One lysine sat at the centre of this site, projecting from a strand of a Bacillales sterol carrier protein into a cluster of acidic side chains on an antibody Fv.

The target: MTVKETIMTVVDKMNKDPEGIQGMNTVYQFDIYGVGNHQLHLKNDSAEYLEEEASEANCIIQMSEENFVKLLEGNLNPTTAFMTGKLKVKGDLSLAIKLQNLLDRYR

The starting design: VH: QVQLVQSGAEVKKPGASVKVSCKASGYTSKINDVNWVRQAPGQGLEWMGEIQWNNGFTYYDEKFQGRVTMTRDTSISTAYMELSRLRSDDTAVYYCARETYKSPNTFAYWGQGTTVTVSS VL: DIQMTQSPSFLSASVGDRVTITCRASQSDDNRLAWYQQKPEKAPKRLIYKLTRLSSGVPSRFSGSGSGTEFTLTISSLQPEDFATYYCQQGGLGTATFGQGTKLEIK

Nobody measured binding here; every structure and outcome was a computed prediction. Numbering runs sequentially along each chain. Antibody residues carry VH or VL, and all others belong to the target.

That lysine, K90, formed salt bridges with VH D33, VH E50 and VH E99, and VH E50 also reached K88. To one side, CDR-H2 lay against the helix bearing F82 and M83. Elsewhere the charges were reversed, with VL R32 meeting D31 and VL K50 meeting E53. The starting design served as the first running best, and only mutations that ranked better were carried forward.

## Design 1: VL S28->R

VL S28->R left predicted affinity about the same. Neither serine nor arginine made a lasting contact from this CDR-L1 position, so the added charge apparently had no partner.

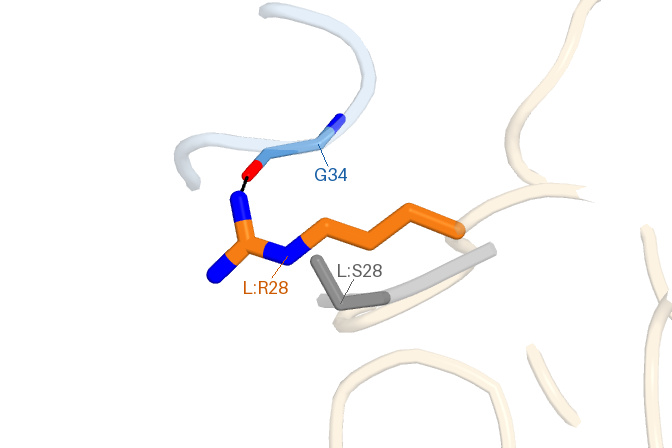
VL S28->R near G34, with the old side chain gray, the new one orange and the target's residues blue. In every panel, a dashed line is a polar contact in that particular model; the description keeps to bonds found in a majority of the models.

## Design 2: VH N105->L

With VH N105->L, predicted affinity was lower. The asparagine in CDR-H3 had hydrogen-bonded to Q62. Leucine, similar in size but without the amide, found no stable contact, and VH Y101 also came off G91. The position seemed to need a polar group.

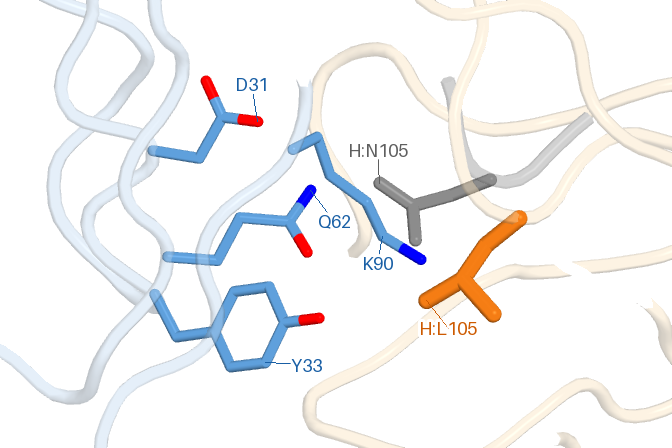
VH N105->L with D31, Y33, Q62 and K90.

## Design 3: VL G94->P

VL G94->P ranked level with the running best. This CDR-L3 residue hydrogen-bonded to K88 through its backbone, and proline preserved that bond. VH Y59 lost its packing against G85, as did VH K102 against E56, at no evident cost.

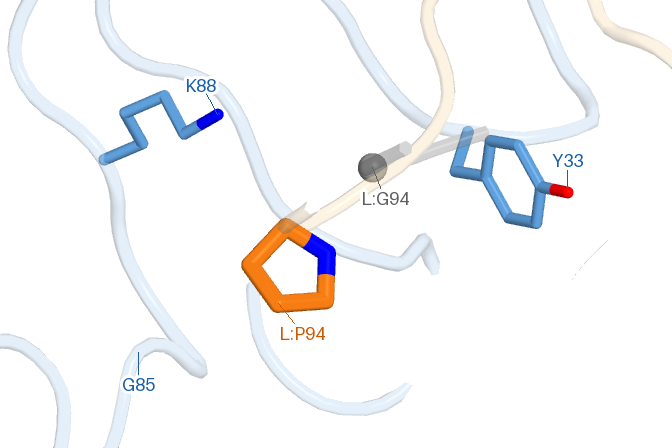
VL G94->P beside Y33, G85 and K88.

## Design 4: VL G92->D

VL G92->D made little difference to predicted binding. Aspartate, like glycine, only grazed Y33. The pose shifted, bringing VH K30 onto E56 while heavy-chain aromatics gave up contacts with M83, G85 and G91. A rearranged interface could evidently rank much the same.

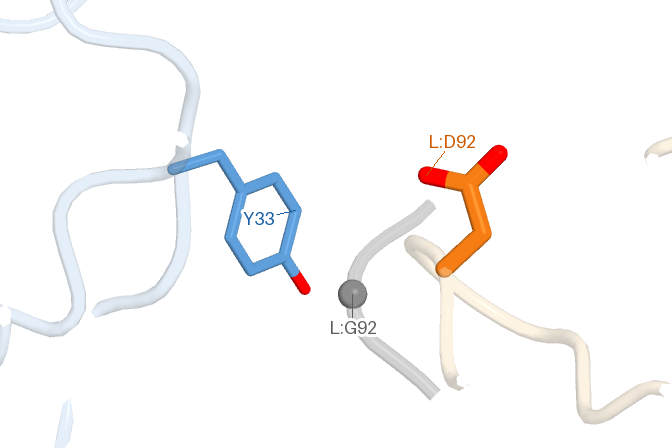
VL G92->D near Y33, with the old binder superimposed on the new pose.

## Design 5: VL R32->K

VL R32->K was predicted to strengthen binding, and it entered the running best. Both residues formed a salt bridge from CDR-L1 to D31, and elsewhere VH F57 lost contact with F82. Lysine's smaller charged tip may have fitted more easily, but the contacts did not explain the gain.

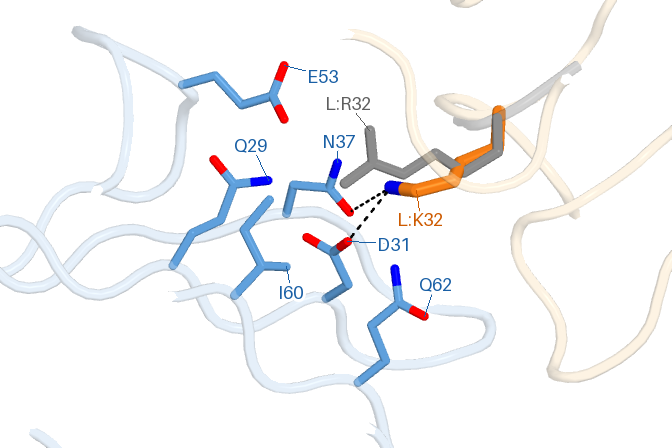
VL R32->K among D31, N37, E53 and Q62.

## Design 6: VH N54->V

VH N54->V ranked worse. In the running best, this CDR-H2 asparagine only brushed G91, whereas valine packed against the target's L93. The new hydrophobic contact was not enough, perhaps because asparagine accommodates tight turns and exposure to water better than valine does.

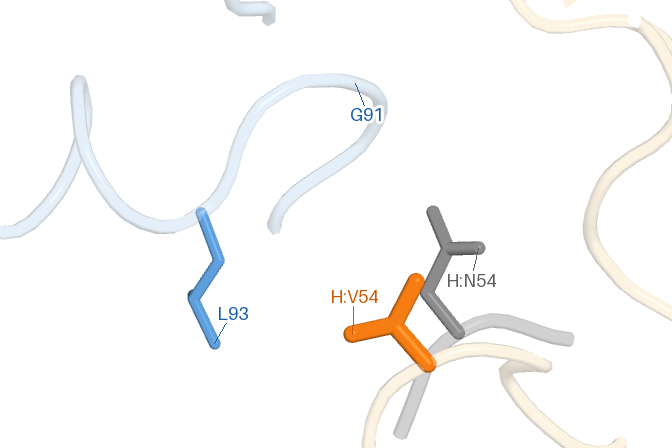
VH N54->V with the target's G91 and L93.

## Design 7: VL L93->F

Predicted affinity hardly moved with VL L93->F, so leucine stayed. It had rested against Y33, and phenylalanine kept that contact while extending to G34. Either hydrophobic side chain appeared adequate for covering the tyrosine.

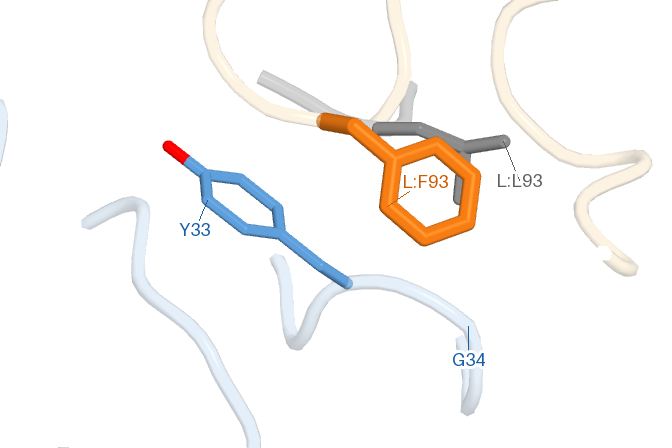
VL L93->F beside Y33 and G34.

## Design 8: VH P104->N

VH P104->N was predicted to weaken binding. Asparagine met I60 and K90 just as proline had, but the pose moved. Among the exchanges, VH F57 replaced VH N55 against F82, and VL N31 lost its packing on N37. Proline restricts the backbone, so it may have been holding CDR-H3 in a useful shape.

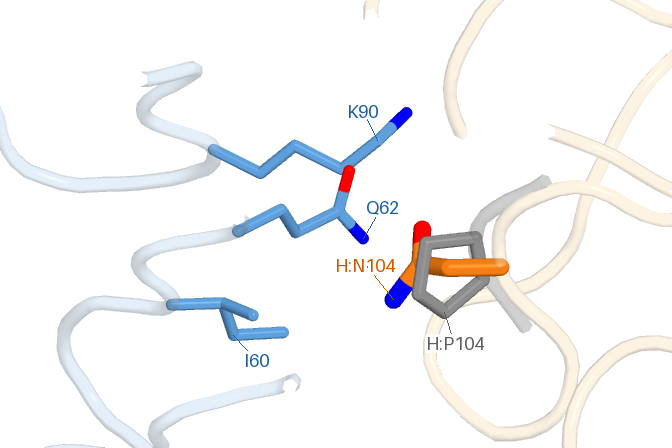
VH P104->N with I60, Q62 and K90.

## Design 9: VL N31->H

Predicted affinity was lower after VL N31->H. Asparagine had lain against N37 and hydrogen-bonded to it; histidine settled on Y33 and G36 instead. The antibody shifted, gaining some heavy-chain contacts but losing others, including VH P104 against K90. The small amide had probably helped to position the light chain.

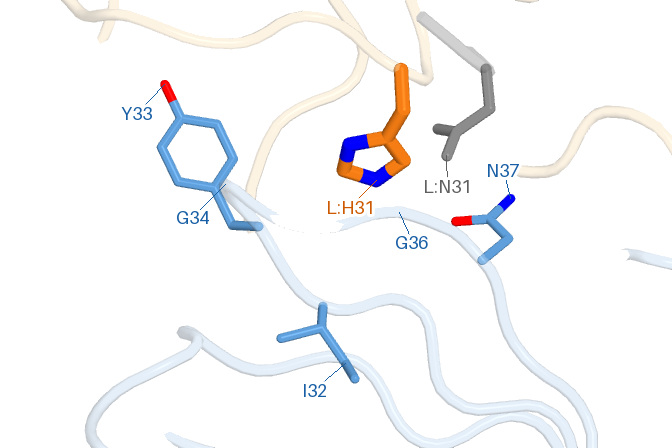
VL N31->H near Y33, G36 and N37.

## Design 10: VH N54->L

VH N54->L ranked worse than the running best. Leucine exchanged asparagine's glancing contact with G91 for packing on F82, and VL L93 picked up M63 and K88. As with valine, added packing came with a poorer result, suggesting that asparagine's polarity or backbone preferences mattered more.

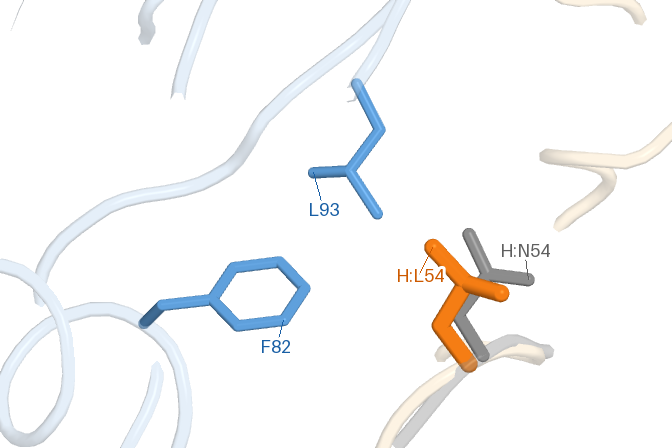
VH N54->L with the target's F82 and L93, the old binder overlaid on the new pose.

## Design 11: VH E99->T

With VH E99->T, predicted affinity was far lower. Glutamate had reached from CDR-H3 to form a salt bridge with K90, while the short, neutral threonine made no persistent contact. The pose shifted, and new packing of VH D33 against K90 apparently could not replace the missing charge.

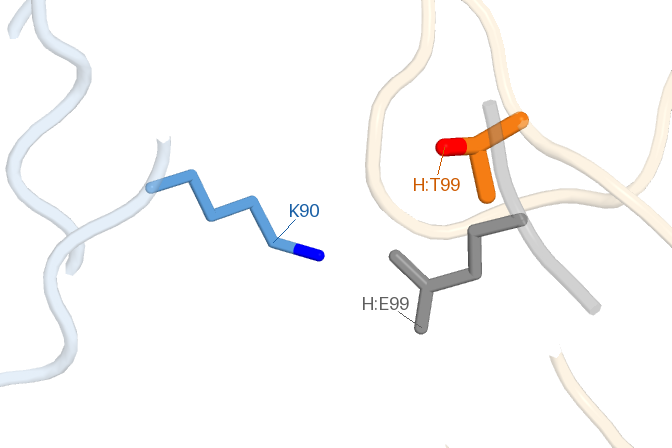
VH E99->T and the target's K90.

## Design 12: VL R53->H

VL R53->H left the ranking essentially unchanged. Neither residue engaged the target consistently from this spot in CDR-L2, which probably explained why this charge was dispensable.

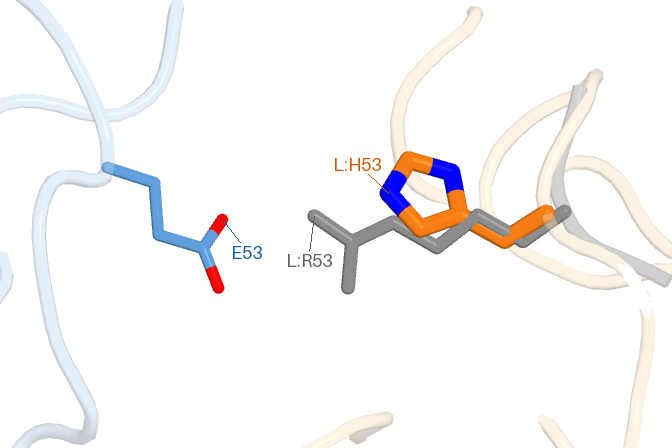
VL R53->H near the target's E53.

## Design 13: VL G94->F

Predicted affinity was higher with VL G94->F, which joined VL K32 in the running best. Phenylalanine only skimmed G85, K86 and K88, and glycine's backbone hydrogen bond to K88 was gone. Its neighbour VL L93, however, now made such a bond and also packed against Q62 and M63. The benefit may therefore have come from resettling CDR-L3, whereas proline had left the original bond in place.

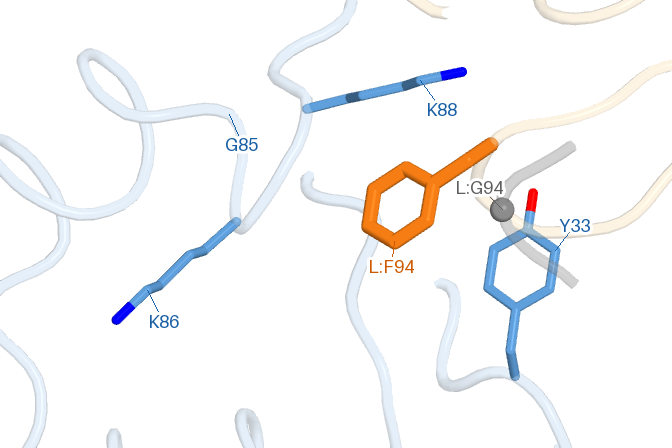
VL G94->F among Y33, G85, K86 and K88.

## Design 14: VH P104->W

VH P104->W ranked far worse. Tryptophan retained proline's contacts with I60 and K90 and added G91, while VL F94 settled against G85 and K88, so lost contacts could not account for the result. Taken with the asparagine variant, it suggested a need for proline's compact, rigid ring.

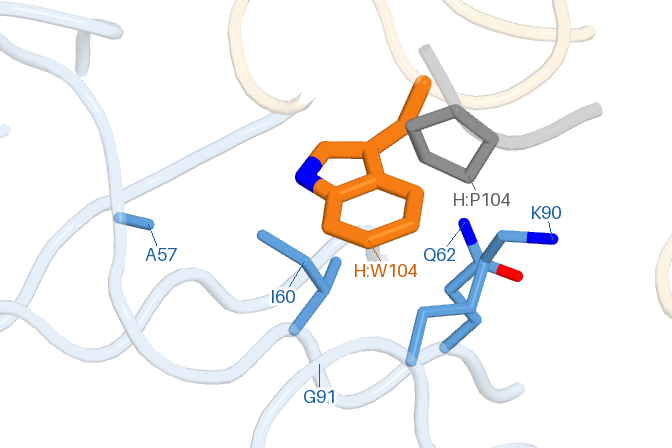
VH P104->W with I60, Q62, K90 and G91.

## Design 15: VH Q52->W

VH Q52->W was predicted to weaken binding greatly. Glutamine had rested on K88, and tryptophan spread across G85, L87 and K88. Meanwhile VH N55 lost its packing on F82, and VH Y59 on K88. The bulky ring seemed to make room at the expense of its CDR-H2 neighbours.

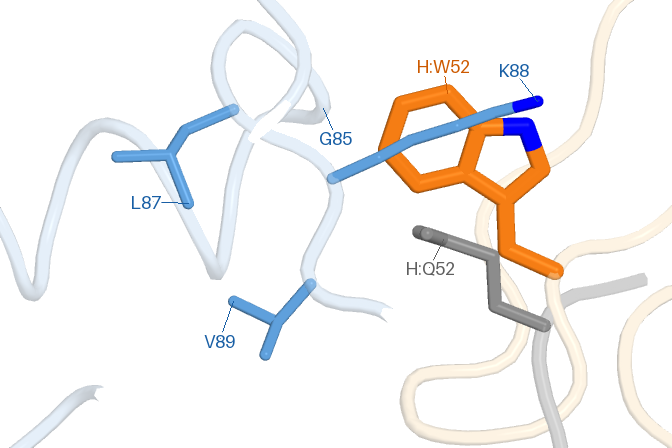
VH Q52->W beside G85, L87, K88 and V89.

## Design 16: VH E50->Y

Predicted affinity was much lower for VH E50->Y. Glutamate had paired with both K88 and K90, but tyrosine merely leaned on K88, and VH Y59 lost its hold on G85 and K88. A new salt bridge from VH D33 to K88 did not rescue the design. Lost charge and added bulk may both have contributed.

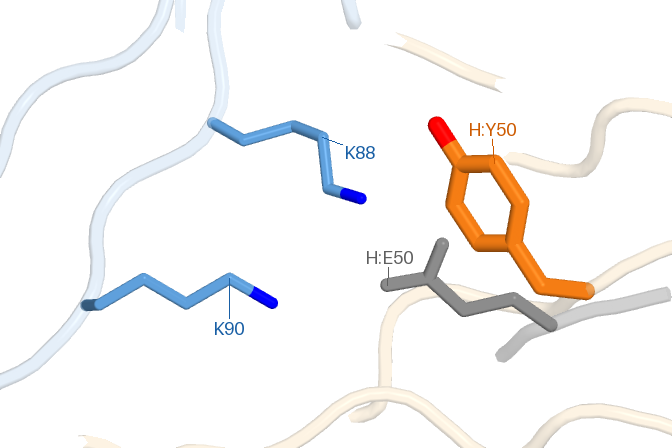
VH E50->Y with K88 and K90.

## Design 17: VH Y101->W

VH Y101->W ranked better and was carried into the running best. Tyrosine had lain over G91, and tryptophan covered both G91 and D92. Glycine leaves the backbone accessible to a flat ring, so the broader indole plausibly suited this loop.

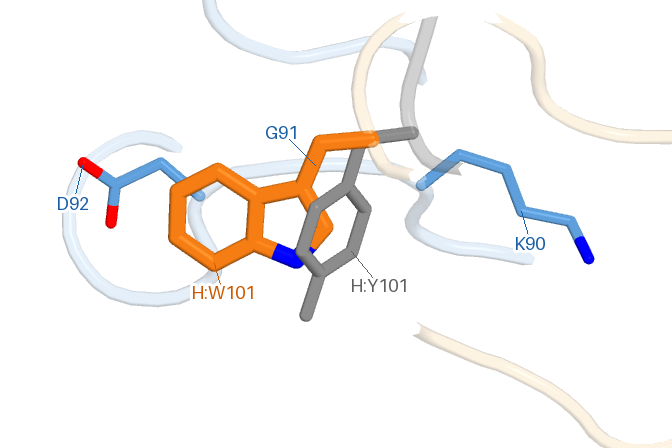
VH Y101->W near K90, G91 and D92.

## Design 18: VH N55->W

VH N55->W was predicted to weaken binding sharply. Asparagine had hydrogen-bonded to the backbone of F82 and nestled against F82 and M83. Tryptophan went to the target's L93 instead, and the pose changed. VH I31 gained I60 and K90, but VH Q52 left K88 and VH F57 left T84. The asparagine had probably anchored CDR-H2 at the end of the helix.

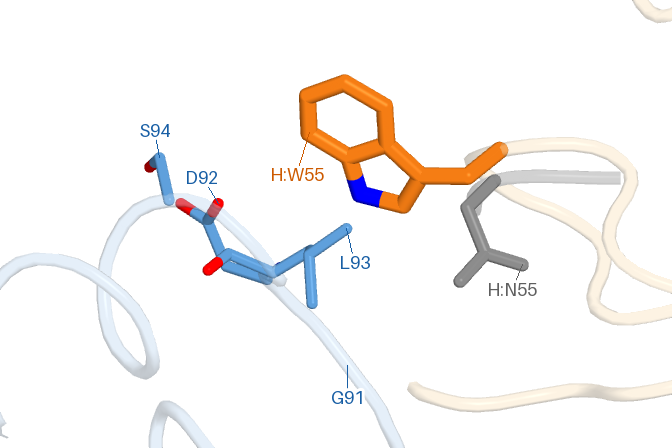
VH N55->W with the target's G91, D92, L93 and S94, the old binder superimposed on the new pose.

## What this target wanted

The best design overall was design 17, carrying VL R32->K + VL G94->F + VH Y101->W. It ranked far better than the start, and its interface was predicted with confidence.

Its sequence: VH: QVQLVQSGAEVKKPGASVKVSCKASGYTSKINDVNWVRQAPGQGLEWMGEIQWNNGFTYYDEKFQGRVTMTRDTSISTAYMELSRLRSDDTAVYYCARETWKSPNTFAYWGQGTTVTVSS VL: DIQMTQSPSFLSASVGDRVTITCRASQSDDNKLAWYQQKPEKAPKRLIYKLTRLSSGVPSRFSGSGSGTEFTLTISSLQPEDFATYYCQQGGLFTATFGQGTKLEIK

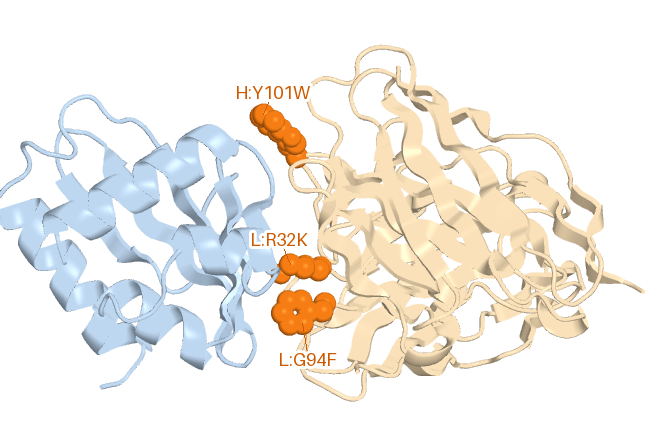
The whole final complex, with the target pale blue, the binder pale orange and the side chains that differ from the start as orange spheres.

Above all, the predictions favored acidic side chains around K90 and K88. Replacing VH E50 or VH E99 was very costly, and VH D33, though never varied, completed the cluster. Opposite the target's own acids they favored positive charge, with lysine preferred to arginine at VL 32 and the untested VL K50 paired with E53.

Around those charges, they favored compact residues: proline at VH 104, and asparagine at VH 54, VH 55, VH 105 and VL 31, probably for loop shape or hydrogen bonding. Larger rings were preferred in particular places, tryptophan at VH 101 over G91 and D92 and phenylalanine at VL 94, while either leucine or phenylalanine served at VL 93 against Y33.

The predictions argued against tryptophan at VH 52, VH 55 or VH 104, and against aliphatic replacements at VH 54 or VH 105. On this modelled surface, extra packing did not make up for giving away a central salt bridge or a well-placed amide.